Designing a minibinder for a Streptomyces protein kinase

A tryptophan lies exposed on a sheet of the target, a serine/threonine protein kinase from Streptomyces, with other aromatic rings beside it and a polar helix nearby. The binder is a 93-residue, three-helix protein that meets this surface with its first helix, its third helix and the loop leading into the third. Every structure here is a prediction, and every verdict on binding is computed from those structures, not measured.

Target sequence: MPPEGWRRDVKTGSEVHYTSPDAAQELAAKSSLARDDLMDSWQKSEENAQQGQQYRKIRLERTTFRGHPAVVWEYTFTLQGAPWHARLLGFTVEGKSYQINTWYWPDMEAEALQTYEKVRDTFTVL

Starting binder: DDDDDEEKKEFKQILELLEALLKKLRKEEEDASSSSSGSSSATDAIIETLFERLFDLLDKIMKKNGDNPFAQHLRPIAERLMRRFRRRRRAAA

Folding the sequences together gives this model.
Amino acid sequence: MPPEGWRRDVKTGSEVHYTSPDAAQELAAKSSLARDDLMDSWQKSEENAQQGQQYRKIRLERTTFRGHPAVVWEYTFTLQGAPWHARLLGFTVEGKSYQINTWYWPDMEAEALQTYEKVRDTFTVL
Amino acid sequence: DDDDDEEKKEFKQILELLEALLKKLRKEEEDASSSSSGSSSATDAIIETLFERLFDLLDKIMKKNGDNPFAQHLRPIAERLMRRFRRRRRAAA
């Protein structure tokens, strides 16, 4: 679960968003039916993100999460000179695709990663 | 795929709209702090139109591929900007 004081927004379907009190970090958890190979799909999404100003890939890699096939994608880009850092984890369990994503300003990285890791480690597959 | 090329064009438009919205909202915040005349209704209508176009494009992409992770990143940014804009308009009314 997110830290105390975060705003929680439940979107349609199986998607929930959390926003930090200073709006410097946002975190989302989502599930949907799995479609294609996750790495192939996310590589296509990176092609779209490469159009962002000053896009920089930190990593886009196959991994495992709780023994399940997963992909991690980490990158930065700028909007109106303000940098945004993204760290996204996608994984597939029993035909369902899940995403645990966080977006933050780079100077919040230590706090953002601690929150991300706690949510990742406590996330329950439904 | 041919759909990949169209999607690239749509994301380019989305990024351009986000840049334009951020620029206009920053200017409105600067103008409001000067306590000069209130915001222009024409400027607010332009901003509403840009948000409508932005969300139309995001909805189109997500309807085709609901798991698009870049769209999942950009949509919360757009929603945050819209909430900030509408909160400010309500306070000014």

The tryptophan is the target's W103. Each mutant is compared with the parent sequence, meaning the best design so far, and every swap is in the binder.

What do K23->R and R26->A do in the first helix? Both original residues only graze the target's Q80. Predicted affinity holds steady, and the parent sequence stays. The binder's R23 gains a hydrogen bond to Q80 while A26 makes no lasting contact, so that new bond brings no net benefit in this pair.

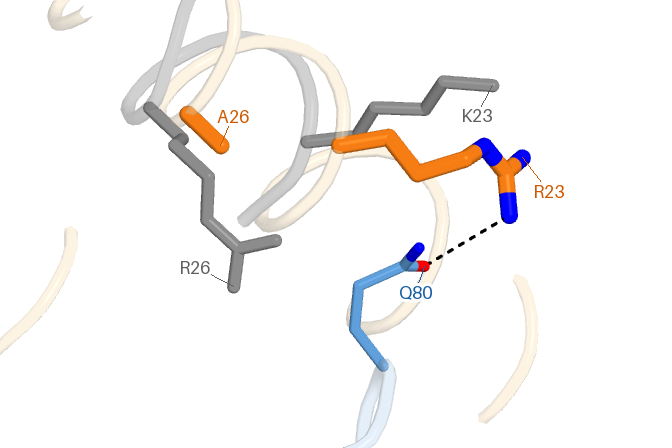
K23->R and R26->A beside the target's Q80, with old side chains gray, new ones orange and target residues blue. The close-ups each come from a single predicted structure, whose polar contacts are dashed; the discussion ignores those that don't recur across predictions.

How does the third helix respond to L74->P? The leucine rests against the target's F77. This mutant is predicted to bind far worse and is dropped. No reliable pose emerges. Proline lacks a backbone amide hydrogen, so it probably distorts the helix just where it meets the target's aromatic rings.

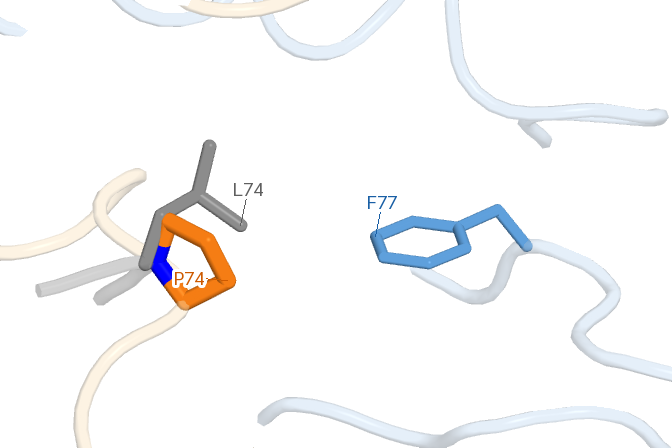
L74->P beside the target's F77.

What comes of pairing L15->V with P76->Q? The binder's L15, in the first helix, touches the target's Q51, and its P76, in the third, lies against H17 and E26. The pair is computed to be neutral and is not kept. Valine shifts to the target's G52, while glutamine hydrogen-bonds to H17 and reaches W103. Gains and losses may cancel.

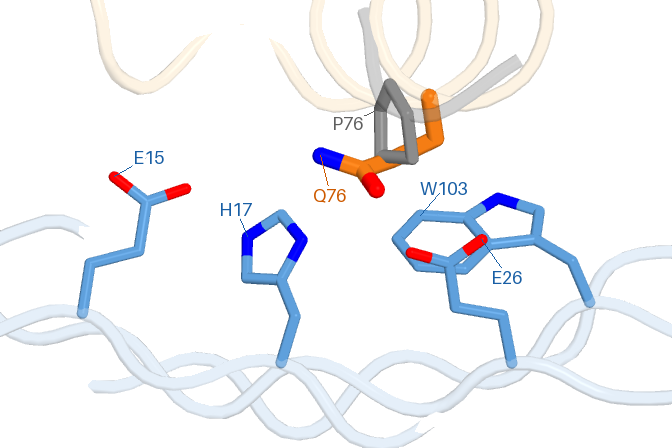
P76->Q among the target's E15, H17, E26 and W103.

What happens with F11->I in the first helix? The phenylalanine leans on the target's N48. The mutant is predicted to bind about as well, leaving the parent sequence in place. Isoleucine makes the same contact, which suggests that an aromatic ring is optional here.

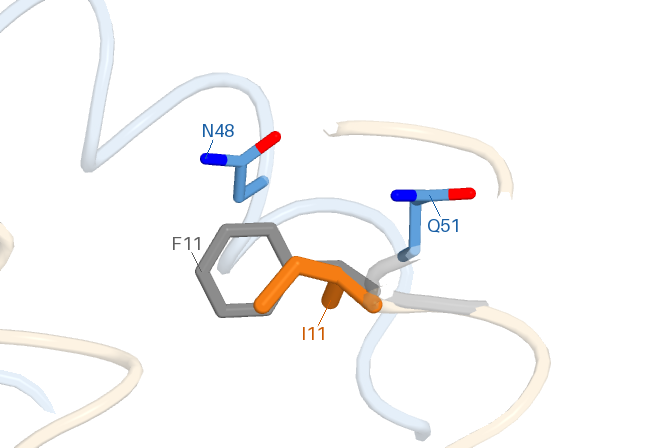
F11->I near the target's N48 and Q51.

How do E19->I and Q72->K fare together? E19, in the first helix, lies against the target's L79 and Q80 and hydrogen-bonds to Q80's side chain and backbone. Q72, in the third, brushes the target's E15, K30, Q99, N101 and W103. Predicted affinity falls, and both swaps are discarded. The model finds no dependable pose. Isoleucine cannot make glutamate's hydrogen bonds, and lysine may be repelled by K30, but either could be responsible.

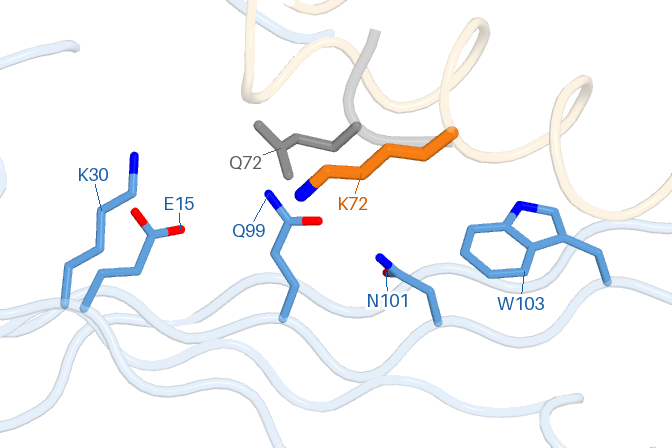
Q72->K near the target's E15, K30, Q99, N101 and W103.

What is the effect of R26->T? This first-helix arginine just reaches the target's Q80. Predicted binding is essentially unchanged, so arginine stays. Threonine, like alanine earlier, makes no persistent contact, and the position seems peripheral.

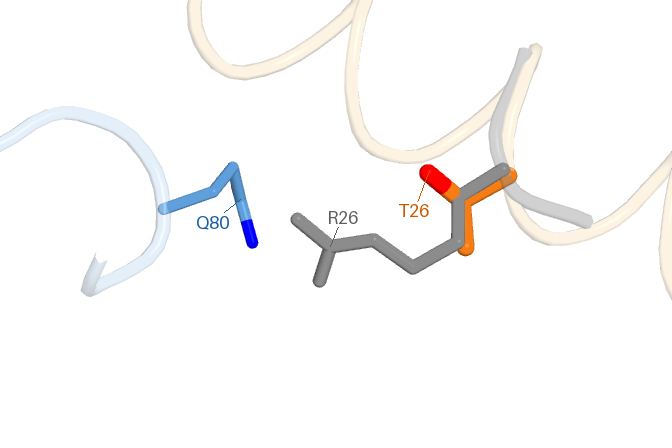
R26->T beside the target's Q80.

What about R83->K in the third helix? The arginine sits against the target's R7, one positive charge beside another. The swap is computed to be neutral and is set aside. Lysine no longer presses on R7 but remains close, so any repulsion presumably persists.

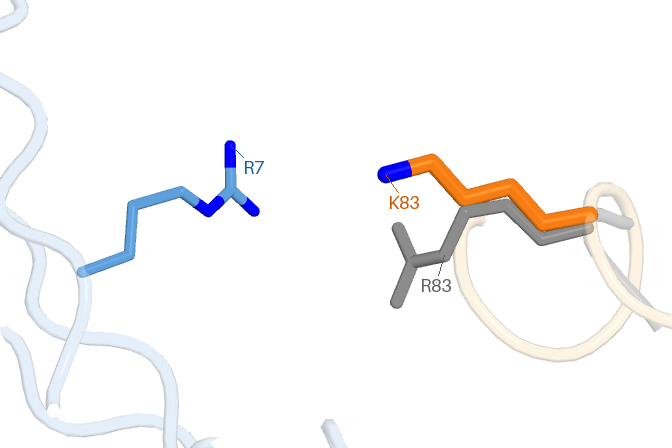
R83->K near the target's R7, with the old binder laid onto the new pose.

What does F11->Y do where the binder's phenylalanine meets the target's N48? Predicted affinity stays level, and the parent sequence stands. Tyrosine keeps the contact without gaining a hydrogen bond, so its hydroxyl appears to add little.

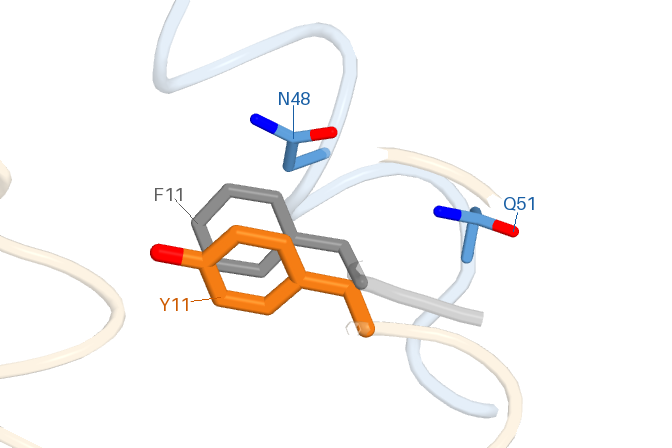
F11->Y near the target's N48 and Q51.

What follows from E19->H with P69->S? E19 hydrogen-bonds to the target's Q80 and touches L79, while P69 opens the third helix against the target's W42, S45 and W73. The mutant is a poorer predicted binder and is rejected. Its placement on the target is uncertain. Serine would cover the tryptophans less well than proline's ring. Both mutants that replace E19 also fare worse, though neither isolates that change.

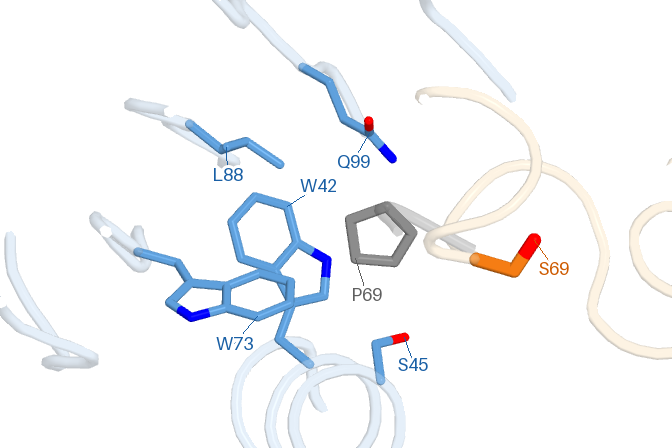
P69->S, laid onto the earlier design's pose, among the target's W42, S45, W73, L88 and Q99.

How does P76->M fare alone? The proline sits within the third helix, against the target's H17 and E26. Predicted affinity rises, and this mutant becomes the parent sequence. Methionine leaves H17, keeps E26 and stretches onto W84 and W103. A flexible, nonpolar chain probably suits those rings better than the polar glutamine tried earlier. Removing proline may also ease the helix, although the glutamine mutant did that without a net gain.

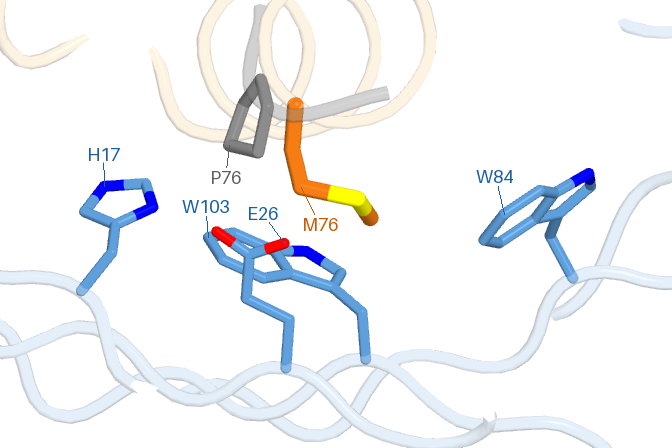
P76->M among the target's H17, E26, W84 and W103.

What happens when K8->H accompanies M76->F? K8, in the first helix, shares a backbone hydrogen bond with the target's Q51, and M76 covers the target's E26, W84 and W103. The mutant is predicted to bind much the same and is not adopted. Histidine adds hydrogen bonds to N48 and Q51. Phenylalanine touches the same residues as methionine, suggesting that either large nonpolar group can serve.

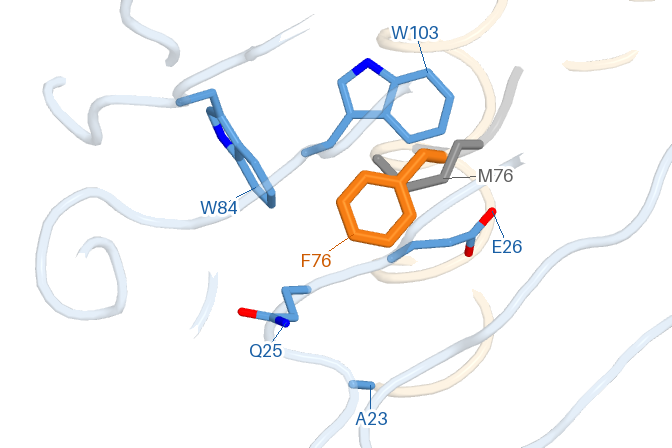
M76->F among the target's A23, Q25, E26, W84 and W103.

What does K64->M do at the end of the second helix? The lysine shares a backbone hydrogen bond with the target's R35. Predicted affinity hardly moves, so lysine remains. Methionine has no regular partner on the target, implying that the bond contributes little.

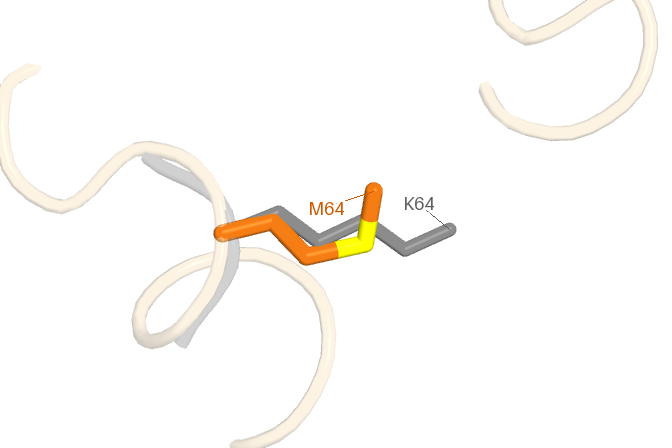
K64->M, with no target residue close enough to be drawn.

What does K8->H do by itself, at the backbone hydrogen bond to the target's Q51? It is computed to be neutral and is left behind. Histidine keeps that bond and again adds others to N48 and Q51, perhaps merely replacing bonds these exposed groups would make with water. The result also suggests that M76->F was neutral in its own right.

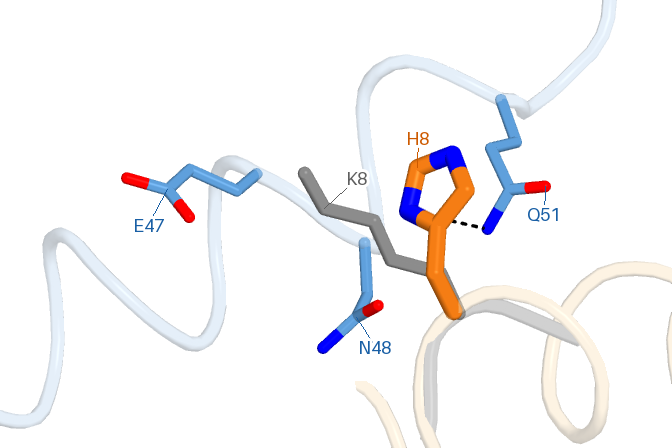
K8->H near the target's E47, N48 and Q51.

How does F11->I behave with M76 in place? The binder's phenylalanine still meets the target's N48. Once more predicted binding is level, and the swap is not kept. Isoleucine preserves the contact. The binder's D67 loses its bonds to the target's K30 and Q99, as it did with this swap before, at no evident cost.

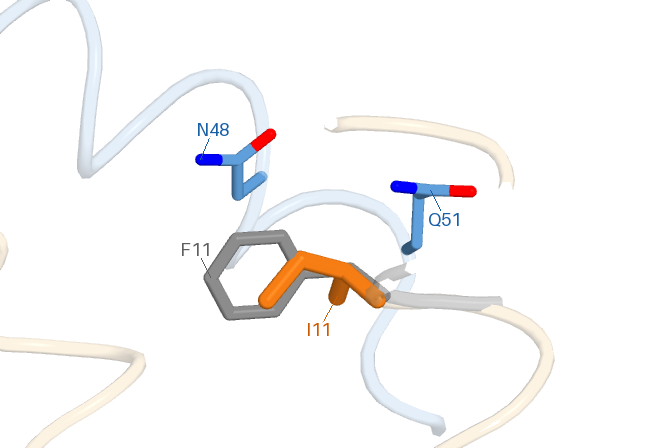
F11->I in the M76 design, near the target's N48 and Q51.

What comes of K12->A with E79->H? The binder's K12, in the first helix, skims the target's Q51, and its E79, in the third, forms a salt bridge with the target's K11. The mutant is neither a better nor a poorer predicted binder, so the parent sequence is retained. Alanine still skims Q51 and histidine loses the bridge. A new bridge from the binder's R75 to the target's E15 may compensate.

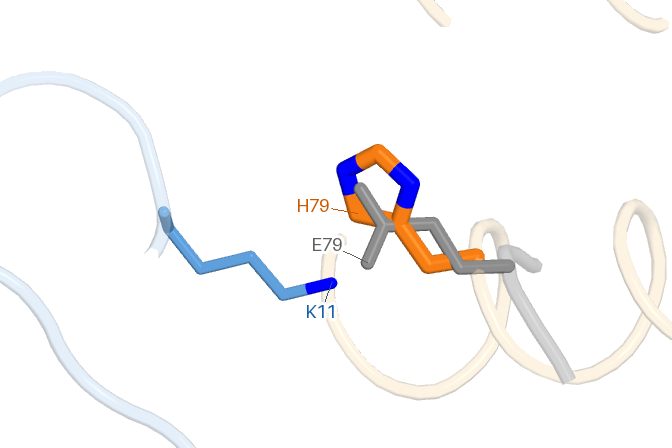
E79->H near the target's K11.

What about L22->A and K23->A in the first helix? L22 rests on the target's L79 and Q80, and K23 grazes Q80. The pair is computed to be favorable and enters the parent sequence. A22 touches only Q80, and the binder's A23 has no stable contact. In the third helix, H73 now meets the target's W84 and regains a hydrogen bond to W103, while I77 meets the target's F77. Smaller side chains may let the binder settle onto the aromatic patch, but neither swap can be credited alone.

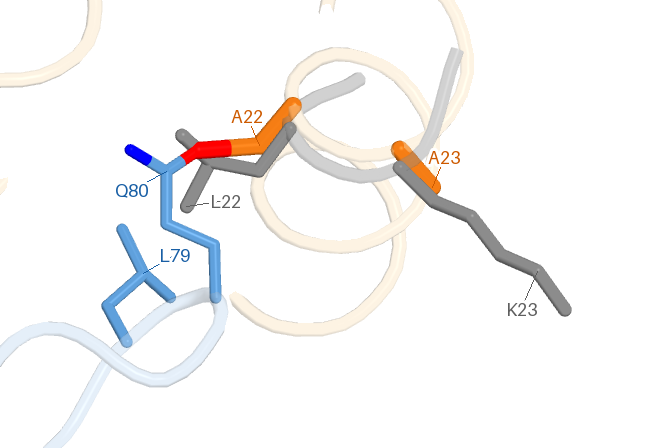
L22->A and K23->A beside the target's L79 and Q80.

How do D67->E and E79->Y fare? D67, in the loop, hydrogen-bonds to the target's S32 and has a backbone bond with Q99, while E79 pairs with the target's K11. This mutant is predicted to bind worse and is dropped. The longer E67 trades S32 for S97, and tyrosine lies against K11 without a salt bridge. Since losing that bridge was tolerated earlier, the loop's fit or tyrosine's bulk may be the cause.

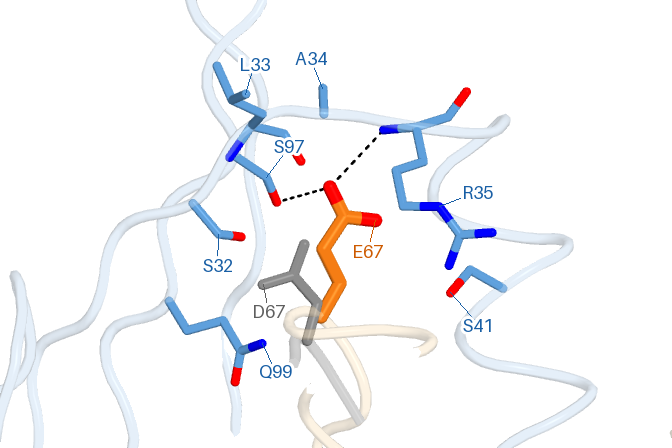
D67->E among the target's S32, L33, A34, R35, S41, S97 and Q99.

What does E7->V do early in the first helix? The glutamate hydrogen-bonds to the target's N48. The mutant is a better predicted binder and takes over as the parent sequence. Valine only brushes N48, so the contacts do not explain the gain. Removing a negative charge near the target's E47 is one possibility.

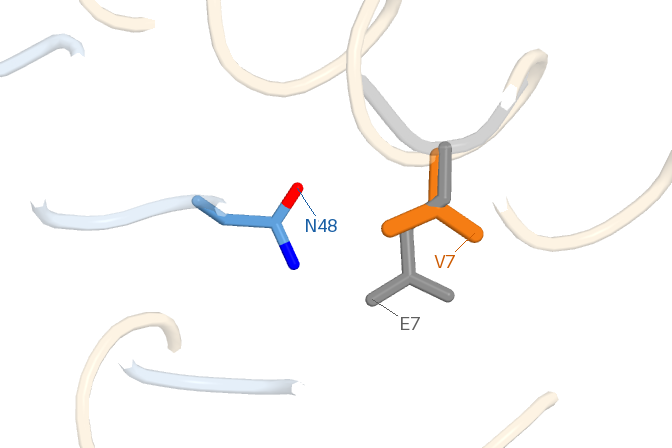
E7->V beside the target's N48.

What follows from G66->P with R80->I? The loop glycine lightly touches the target's K30 and R35. The binder's R80, in the third helix, forms a salt bridge with the target's E26, hydrogen-bonds to the backbone of its A23, and lies against A23 and W84. Predicted affinity falls sharply, and neither swap is kept. Proline gains a backbone hydrogen bond with K30, while isoleucine retains only W84. Losing arginine's polar contacts is a plausible cause, but proline could also strain the loop.

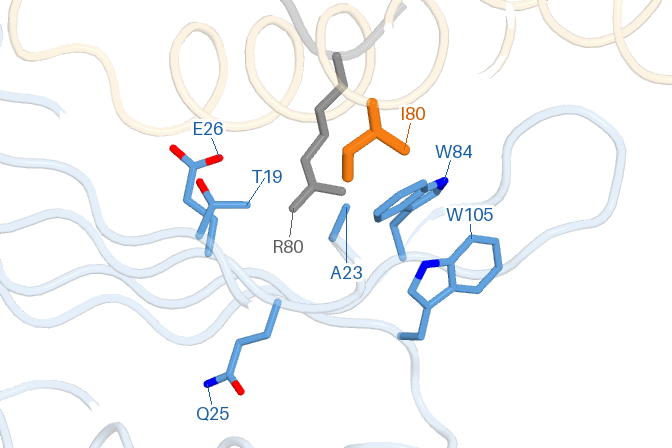
R80->I among the target's T19, A23, Q25, E26, W84 and W105.

The best design carries E7->V, L22->A, K23->A and P76->M. It is predicted to bind far better than the starting binder, with a confidently modelled interface.

Final binder: DDDDDEVKKEFKQILELLEALAAKLRKEEEDASSSSSGSSSATDAIIETLFERLFDLLDKIMKKNGDNPFAQHLRMIAERLMRRFRRRRRAAA

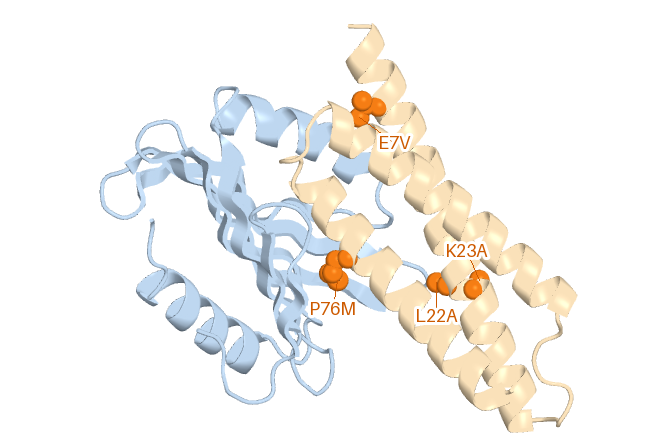
The final complex, with the target pale blue, the binder pale orange and side chains that differ from the start as orange spheres.

What does this target want from a binder? The predictions favor an intact third helix covering its aromatic patch. The binder's P69 meets W42 and W73, its F70 and H73 meet Y75 and F77, and its L74 and I77 add to the cover on F77. Position 76 does best with a large nonpolar side chain, methionine or phenylalanine, reaching the target's W84 and W103.

Around that core, the predictions favor keeping the binder's E19 against the target's Q80, D67 against S32 and R80 against E26, though each was changed only alongside another swap. The first helix benefits from valine at 7 and alanines at 22 and 23 together. Positions 8, 11, 26, 64 and 83 tolerate the replacements tried, and extra hydrogen bonds at the rim bring no clear predicted gain. Above all, the predictions argue against proline at 74 and against combining proline at 66 with the loss of the binder's R80.